Scientist: A phenylalanine lies among charged side chains on the helices of our target, a SHOCT domain-containing protein from the TACK group. The binder is an antibody Fv, numbered sequentially along each chain.

The target sequence is: MSTDEIEAGIRALERRKKELEDSFDSLERKRKSGEVSEDEYQSERKKIEREFVEVMDRLAQYRFQRSGFSG

The starting design is: VH: QVQLQQSGAELMKPGASVKISCKATGYTFPSYQPAWVKQRPGHGLEWIGEIDPYDGETNYNEKFKGKATFTADTSSNTAYMQLSSLTSEDSAVYYCARSSLLSRIFDYWGQGTTLTVSS VL: DIQMTQTTSSLSASLGDRVTISCRASQDLSILFNWYQQKPDGTVKLLIYYISFLESGVPSRFSGSGSGTDYSLTISNLEQEDIATYFCQQIKDELLTFGGGTKLEIK

Modelled complex:
């Protein structure tokens, strides 16, 4: 994988991280306003949490690959 | 500016109960879970548990069930931990921390509250 | 239960040194691993989350690495303010656990 591909991968994962953070903030607002039930809140929260961990794990892998190329 | 301000040091007798407070400022209190941590000399850090301030749902380390009771007051942005039936084993510094709901990391901690239980 | 072991309880080093603090878990943690710093006055702050991500405001001389069961915190240029006890933590299990701590002193 080239340096350009690694950097593009990092940018895509950072975009996805931001999207998940925004989705979580939106879900929190809906919980406070009563737009979602507690069961729906917990289900959606767990989905966001699982993907957030996966994104962070892949970010760590890409960052490790980047450091291997530069040093 | 995120801050967690804990109540002051306590000197207690065996068998008593004590309630430690943790007042939050600088963030939306119900969006994070207050967590509690015990530190005894020579025993490191022990996670006691956490509370969701929105609905009062608690998650306790089994070791502390029956010893610790959590509450949260969203009108005052304050979390509480009550310790009951105190013994010398309860002498420690107790910290509150906020747990990120998304990631369960403890990004801000209170200053600690020293509890001394002696006869 | 996941046990976290910091075999070195105390470590002395000189200003400017490169210092490495180790932590071992009783099982694989994936990325669900953090480092905290406790200053002598008792104040605690998050340094590194998910093995290698530096918390905002933490100096870049701090870094984290590891995989599986073996994790490290490195300080590349030790400064006086780095006198502290360093704790690792796993957040993979429902029961969160910490290492026993490594007290870092300047000789």
């Amino acid at each position: 994988m080239s340096t350009d591909e690694i950097e593009a991968g990092i940018r895509a994962l950072e975009r996805r991280k931001k999207e998940l953070e925004d989705s979580f903030d939106s879900l929190e607002r809906k919980r406070k306003s009563g737009e979602v039930s507690e069961d729906e809140y917990q289900s959606e929260r767990k989905k966001i949490e699982r993907e957030f961990v996966e994104v962070m794990d892949r970010l760590a892998q890409y960052r490790f690959q980047r450091s291997g190329f530069s040093g | 500016q995120v801050q967690l301000q804990q109540s002051g040091a306590e000197l207690m007798k065996p068998g008593a109960s004590v309630k430690i407070s943790c007042k939050a400022t600088g963030y939306t209190f119900p969006s994070y879970q207050p967590a509690w941590v015990k530190q005894r000399p020579g025993h490191g850090l022990e996670w006691i548990g956490e509370i969701d301030p929105y609905d009062g749902e608690t998650n306790y380390n089994e070791k502390f069930k029956g010893k610790a009771t959590f509450t949260a007051d969203t009108s005052s942005n304050t979390a509480y931990m009550q310790l009951s039936s105190l013994t010398s084993e309860d002498s420690a510094v107790y910290y509150c921390a906020r747990s990120s709901l998304l990631s369960r990391i403890f990004d801000y901690w209170g200053q600690g509250t020293t509890l001394t239980v002696s006869s | 239960d996941i046990q976290m072991t910091q075999t070195t309880s105390s470590l002395s080093a000189s200003l400017g040194d490169r210092v490495t603090i180790s932590c071992r878990a009783s099982q694989d943690l994936s990325i669900l691993f953090n480092w905290y710093q406790q200053k002598p006055d008792g104040t605690v702050k998050l340094l590194i989350y998910y093995i290698s991500f530096l918390e905002s405001g933490v100096p870049s001389r701090f870094s984290g690495s590891g995989s599986g069961t073996d994790y490290s915190l490195t300080i590349s240029n030790l400064e006086q303010e780095d006198i502290a006890t360093y704790f690792c933590q796993q957040i993979k299990d429902e029961l969160l656990t910490f290492g026993g701590g490594t007290k870092l002193e300047i000789k």

Colleague: That phenylalanine is F24. Bear in mind that the structures and binding effects here, however believable, are computed rather than measured. Each trial is compared with the parent sequence, meaning the best design up to that point.

Scientist: The first trial is heavy-chain Y54W, in CDR-H2. The tyrosine lies against target R31 and K32 and hydrogen-bonds to the R31 backbone. Is predicted binding diminished?

Colleague: No, it is essentially undiminished, and the parent sequence stays. Tryptophan loses the hydrogen bond but still covers both residues, so its broader ring may compensate.

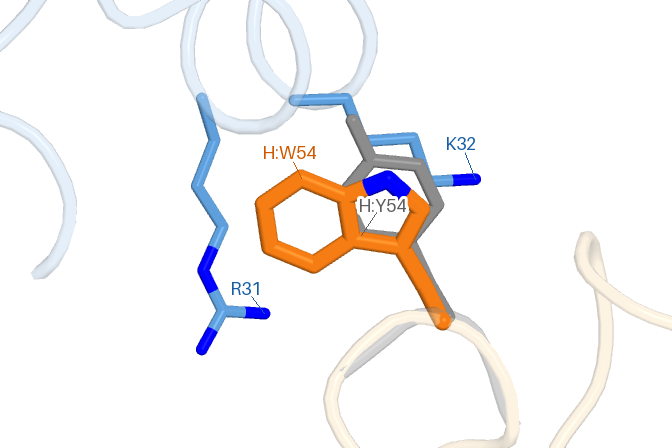
Heavy-chain Y54W beside target R31 and K32, with the old side chain gray, the new one orange and target residues blue. In every panel, a dashed line is a polar contact in that particular model; some don't hold up in repeat predictions, and the text doesn't count them.

Scientist: Next, heavy-chain Y54D comes with light-chain Y50W. The light-chain tyrosine, in CDR-L2, rests on target F52 and M56. Say whether the pair raises predicted binding.

Colleague: It doesn't; it lowers it sharply. No reliable pose emerges. Aspartate removes one ring and tryptophan may crowd the other's site, but this trial cannot separate the two effects.

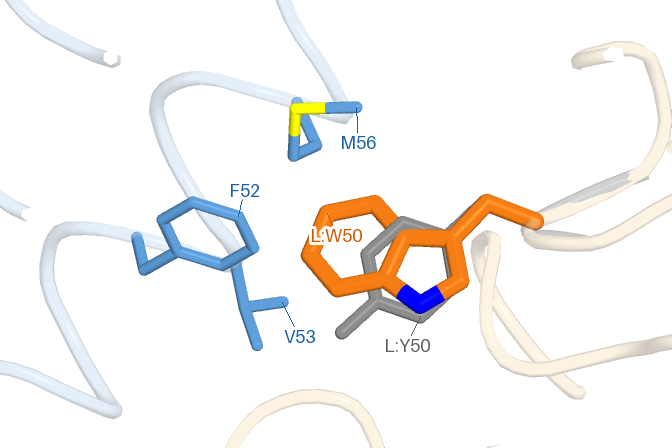
Light-chain Y50W laid onto the earlier pose, near target F52, V53 and M56.

Scientist: Heavy-chain L101, in CDR-H3, touches target F24 and hydrogen-bonds to R45 through its backbone. Summarise the predicted binding consequence of L101K.

Colleague: Enhanced binding, and this becomes the parent sequence. Lysine's hydrocarbon stem keeps the F24 contact, while its amino group forms a salt bridge with target E28. That pairing seems to outweigh having the target's positive R31 nearby.

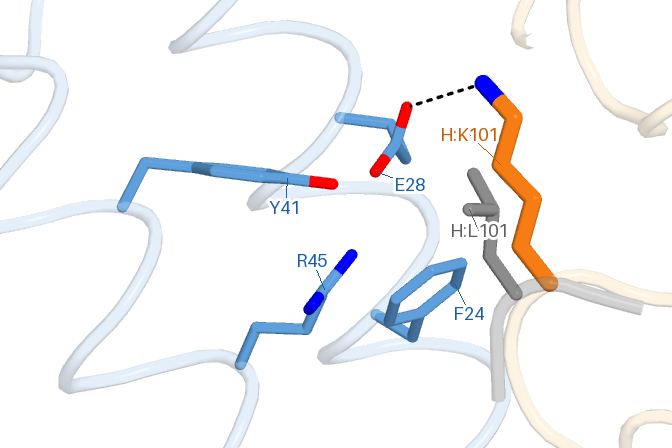
Heavy-chain L101K with target F24, E28, Y41 and R45.

Scientist: Light-chain S52 only grazes target A60 and R63. Tell me whether S52W gains or loses predicted affinity.

Colleague: It loses affinity. The tryptophan does settle against A60, so the contacts don't explain the loss. Bulk here might disturb the neighbouring CDR-L2 residues.

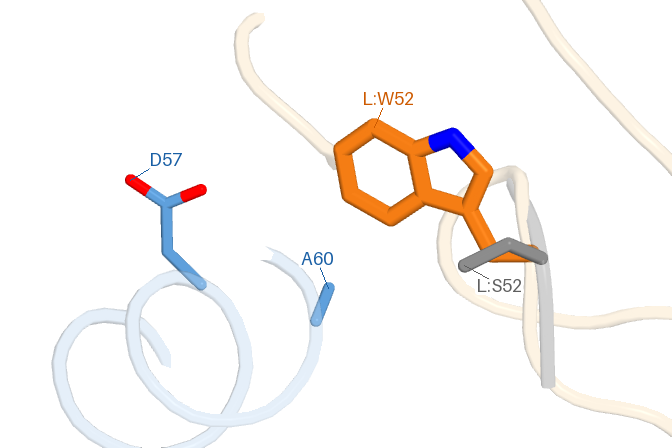
Light-chain S52W near target D57 and A60.

Scientist: Heavy-chain L102 nestles among target E21, F24, E49 and F52. Is predicted binding diminished in the L102I variant?

Colleague: Yes, greatly diminished, and the complex can no longer be modelled with confidence. Isoleucine is just as hydrophobic but branches closer to the backbone, which suggests that this pocket is selective about shape.

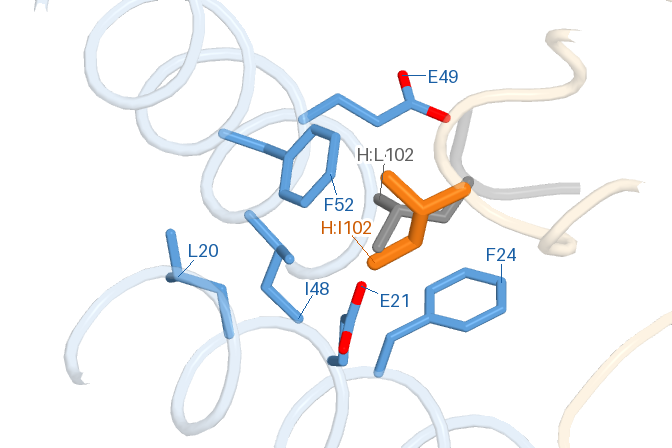
Heavy-chain L102I amid target E21, F24, I48, E49 and F52.

Scientist: Light-chain E55 makes no lasting contact with the target. Say whether E55Q raises predicted binding.

Colleague: It doesn't; binding is about flat, so we keep the parent sequence. Glutamine also stays clear of the target, and the charge here appears to matter little.

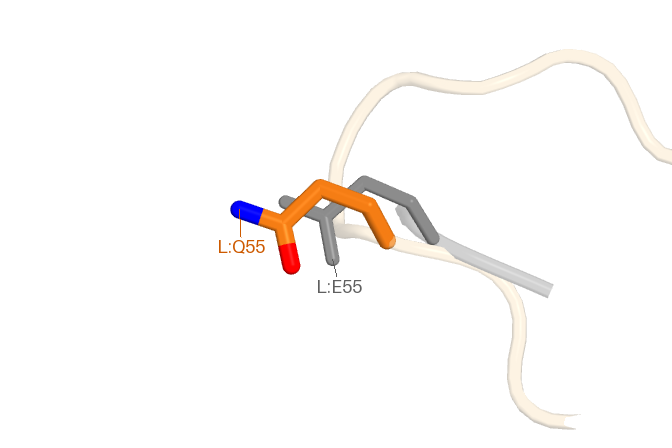
Light-chain E55Q, with no target residue close enough to draw.

Scientist: Heavy-chain K101 lies on target F24 and pairs with E28, close to R31. Summarise the predicted consequence of K101R.

Colleague: Much reduced binding. Arginine keeps the F24 contact but loses the E28 salt bridge. Its wide, flat guanidinium group probably cannot sit where lysine's compact tip does, so positive charge alone is not enough.

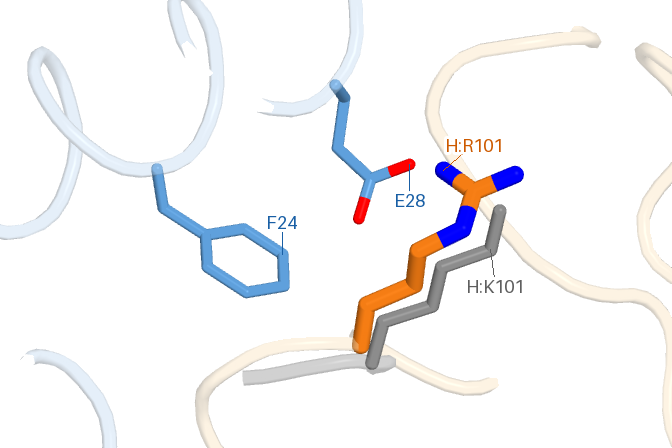
Heavy-chain K101R beside target F24 and E28.

Scientist: Now take light-chain Y50L and F53S together. Y50 covers target F52 and M56, while F53 spans M56, L59, A60 and R63. Does the variant gain or lose predicted affinity?

Colleague: It loses a great deal, and no dependable pose remains. Removing both rings probably leaves the hydrophobic patch around M56 poorly covered, though I can't apportion the loss between them.

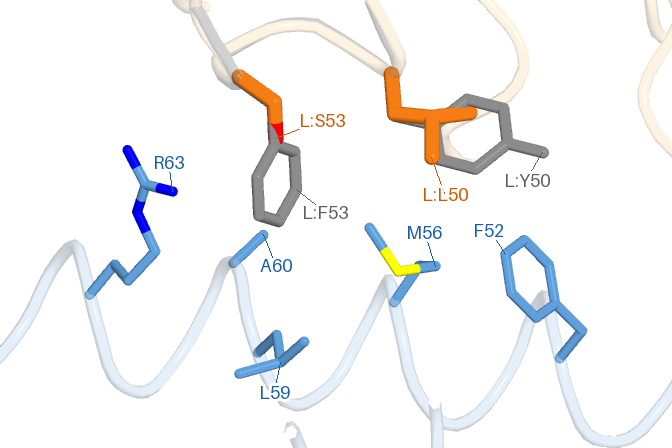
Light-chain Y50L and F53S laid onto the earlier pose, by target F52, M56, L59, A60 and R63.

Scientist: This trial combines heavy-chain D55N with light-chain L95P. D55 forms a salt bridge with target R31, and L95, in CDR-L3, has no stable target contact. Is predicted binding diminished?

Colleague: No; it is enhanced, and both mutations join K101 in the parent sequence. N55 gives up the salt bridge and hydrogen-bonds to target E38, which sat close to the aspartate in the starting design. A neutral amide plausibly turns repulsion into attraction. P95 stays off the target but could influence loop shape, so neither mutation gets sole credit.

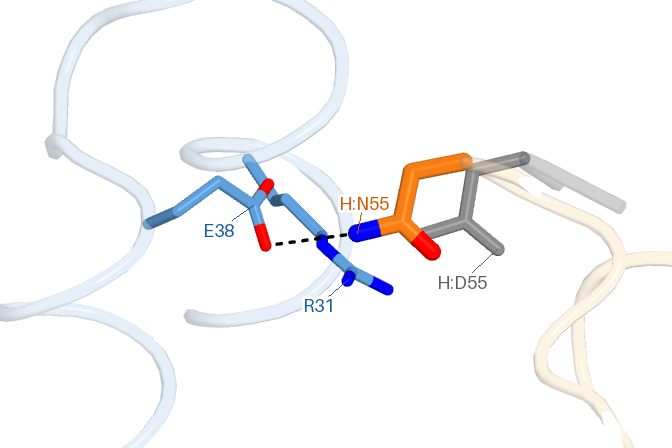
Heavy-chain D55N with target R31 and E38.

Scientist: Consider heavy-chain N55D with heavy-chain K101R. N55 bonds to target E38, and K101 now touches F24 and R45 while pairing with E28. Say whether this raises predicted binding.

Colleague: It doesn't; it lowers it steeply, and the pose shifts. D55 only brushes target K32. R101 touches F24 and E28 without a salt bridge and approaches the like-charged K32.

Heavy-chain D52 trades target R31 for K32 and moves near the negative E28, while heavy-chain Y54 loses R31 and heavy-chain E57 pairs with it. K101R is damaging alone, so the share due to N55D is unclear.

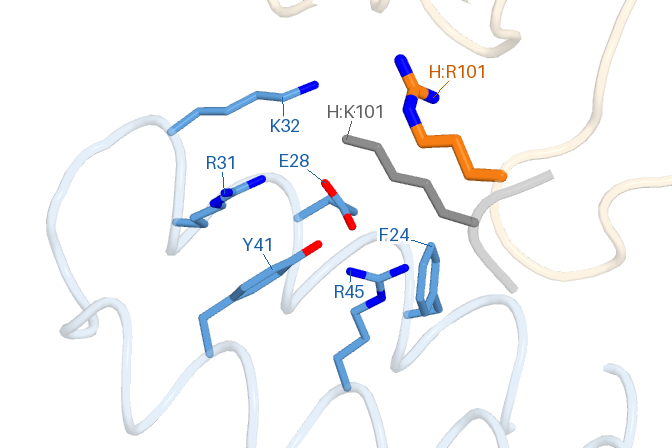
Heavy-chain K101R among target F24, E28, R31, K32 and R45.

Scientist: In the parent sequence, heavy-chain D52 holds target R31 in a salt bridge. Summarise the predicted consequence of D52S.

Colleague: Reduced binding. The short, neutral serine hardly reaches R31. Heavy-chain E57 pairs with the arginine instead, but apparently cannot make up for the lost aspartate.

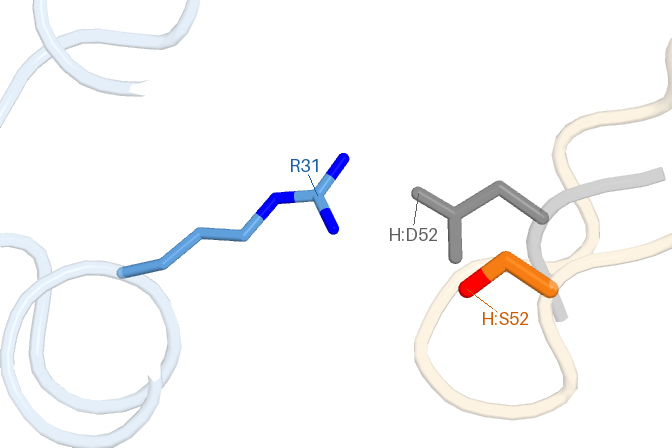
Heavy-chain D52S next to target R31.

Scientist: Light-chain F53 lies across target M56, L59, A60 and R63. Tell me whether F53M gains or loses predicted affinity.

Colleague: It loses affinity by a wide margin. Methionine keeps M56 and R63 but lets go of L59 and A60. Elsewhere, heavy-chain L102 loses target E21, and heavy-chain K101 gains a backbone hydrogen bond to R45. A slim, flexible chain probably covers this patch less well than a flat ring.

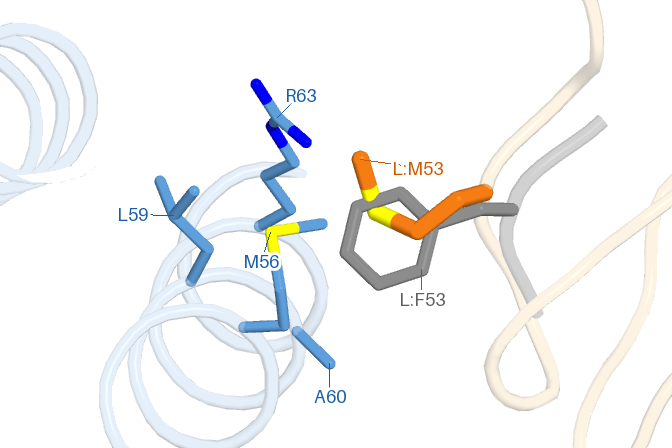
Light-chain F53M with target M56, L59, A60 and R63.

Scientist: Heavy-chain L102 currently contacts target E21, F24, I48, E49 and F52. Is predicted binding diminished with L102N?

Colleague: Yes, severely diminished, with no trustworthy pose. Asparagine branches where leucine does, but burying a polar amide among these hydrophobic groups is likely costly. Together with the isoleucine result, this suggests a need for both leucine's shape and its nonpolar character.

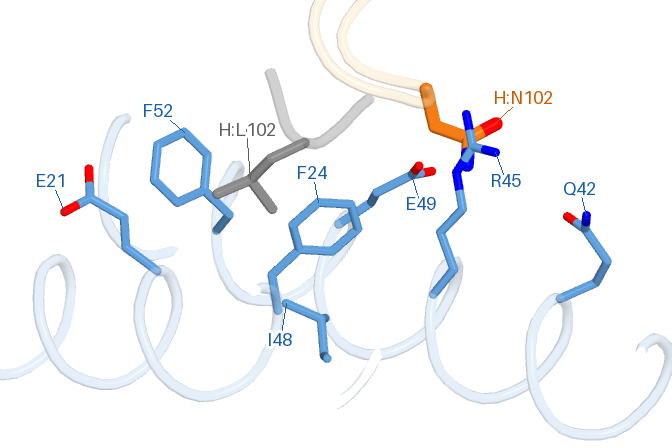
Heavy-chain L102N laid onto the earlier pose, amid target E21, F24, I48, E49 and F52.

Scientist: Here heavy-chain Y54D is paired with light-chain S30G. Y54 leans on target R31 and bonds to its backbone, while S30 has no consistent contact. Say whether they raise predicted binding.

Colleague: They don't; binding is roughly flat, and the parent sequence stands. D54 just skims target K32, G30 stays off the target, and heavy-chain E57 picks up R31, perhaps compensating. The tyrosine looks dispensable here. That casts suspicion on light-chain Y50W in the earlier pairing, although the parent sequence differs.

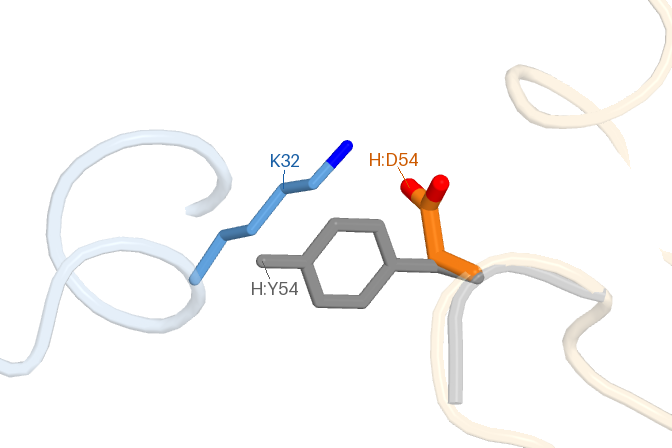
Heavy-chain Y54D near target K32.

Scientist: Heavy-chain D52Y replaces the aspartate that pairs with target R31. Summarise its predicted consequence.

Colleague: Greatly reduced binding, and the pose becomes uncertain. Like serine, tyrosine removes the negative charge. It also adds bulk that may not fit, which could explain the larger loss.

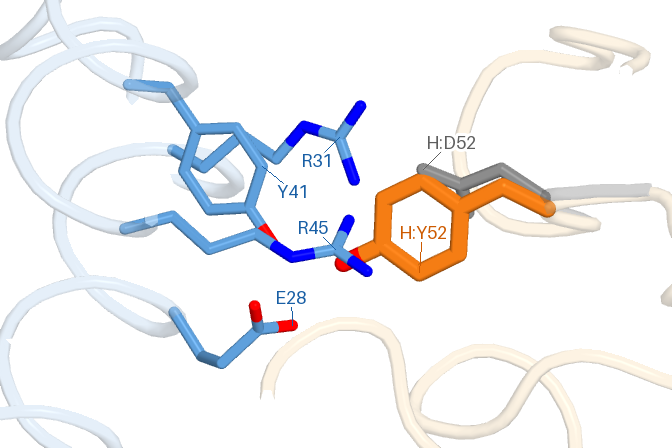
Heavy-chain D52Y laid onto the earlier pose, by target E28, R31, Y41 and R45.

Scientist: Next are heavy-chain I105L and light-chain I31V. I105 has no regular target contact, and I31, in CDR-L1, touches target M56 and D57. Does the variant gain or lose predicted affinity?

Colleague: Neither; affinity is about unchanged, and neither mutation is kept. L105 remains off the target, while the shorter V31 keeps D57 and loses M56. That contact seems to contribute little.

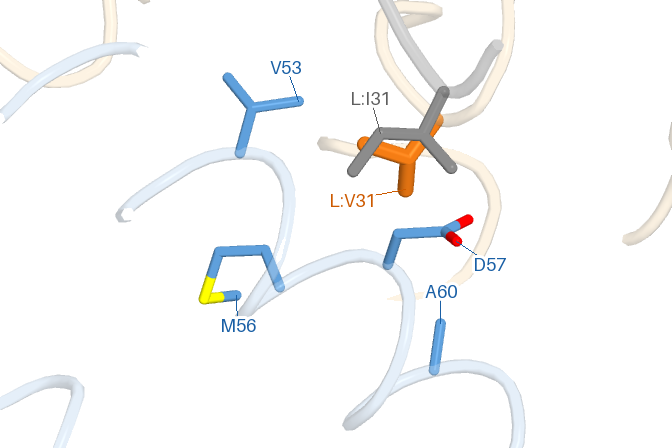
Light-chain I31V with target V53, M56, D57 and A60.

Scientist: Now heavy-chain Y54D comes with heavy-chain S100D. Again Y54 starts against target R31, and S100, in CDR-H3, has no persistent contact. Is predicted binding diminished?

Colleague: Yes, diminished. D54 touches target K32 and forms a salt bridge with it, while D100 finds no partner. Heavy-chain D52 cedes R31 to heavy-chain E57 and nears the target's negative E28. Heavy-chain K101 moves away from R31 and gains a backbone bond to R45, and heavy-chain L102 loses I48.

Since Y54D is tolerated alongside S30G, the extra charge at position 100 may be unsettling these contacts, but it is not tested alone.

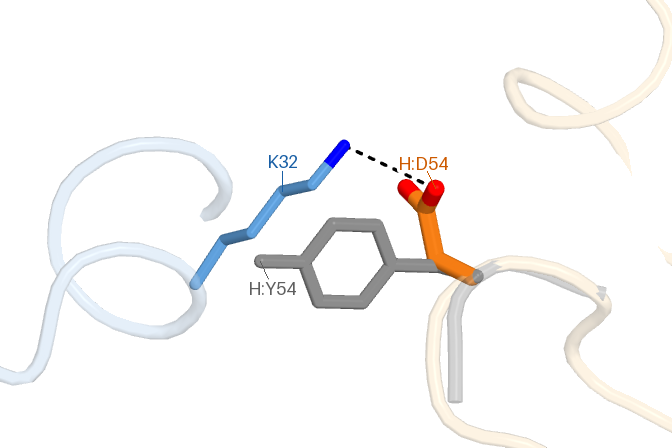
Heavy-chain Y54D beside target K32.

Scientist: Take light-chain I31V with light-chain D93S. I31 touches target M56 and D57, and D93, in CDR-L3, makes no steady contact. Say whether they raise predicted binding.

Colleague: They don't; binding is about flat, so the parent sequence is retained. V31 again keeps only D57, and S93 stays clear of the target. Both positions appear tolerant of these changes.

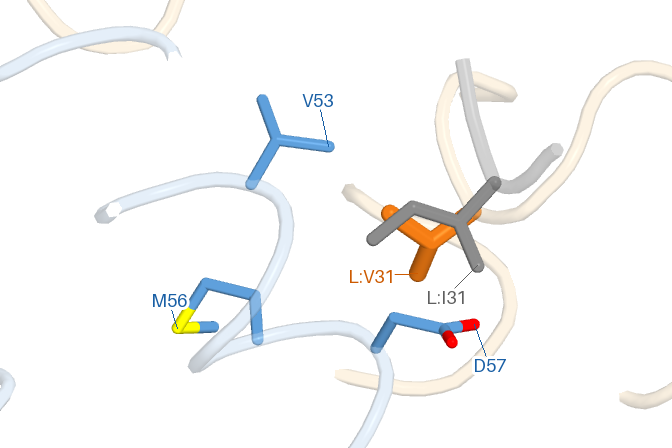
Light-chain I31V near target V53, M56 and D57.

Scientist: Which design comes out best overall?

Colleague: The one carrying heavy-chain L101K and D55N with light-chain L95P. Its predicted binding is far better than the starting design's, and its interface is modelled with confidence.

Its sequence is: VH: QVQLQQSGAELMKPGASVKISCKATGYTFPSYQPAWVKQRPGHGLEWIGEIDPYNGETNYNEKFKGKATFTADTSSNTAYMQLSSLTSEDSAVYYCARSSKLSRIFDYWGQGTTLTVSS VL: DIQMTQTTSSLSASLGDRVTISCRASQDLSILFNWYQQKPDGTVKLLIYYISFLESGVPSRFSGSGSGTDYSLTISNLEQEDIATYFCQQIKDEPLTFGGGTKLEIK

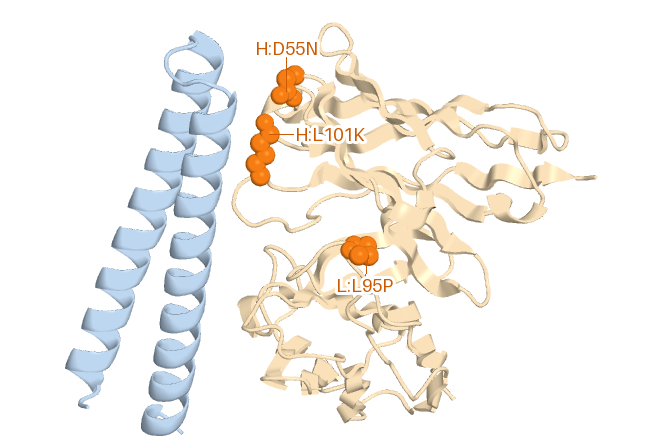
The whole final complex, with the target pale blue, the binder pale orange and side chains that differ from the start shown as orange spheres.

Scientist: So what does this target want from a binder?

Colleague: The predictions favor close-fitting cover for its hydrophobic surface. That means leucine at heavy-chain 102, against target F24, I48 and F52, and phenylalanine at light-chain 53, across M56, L59 and A60. Tyrosine at light-chain 50, on F52 and M56, looks worth keeping, though it is only changed in pairs.

On the charged side, they favor lysine at heavy-chain 101, to lie on target F24 and reach E28, and aspartate at heavy-chain 52 for R31. A neutral asparagine at heavy-chain 55 appears to suit E38, although its gain comes together with light-chain P95. Heavy-chain Q33 adds a hydrogen bond to R45, and light-chain L32 touches V53, but neither is varied. Heavy-chain 54 and light-chain 31 allow some latitude.

The predictions argue against heavy-chain K101R, L102I and L102N, against serine or tyrosine at heavy-chain 52, and against light-chain F53M and S52W. An added acid at heavy-chain 100 is also suspect. At the central positions, even a chemically similar replacement can cost much of the predicted binding, so a side chain needs the shape as well as the chemistry.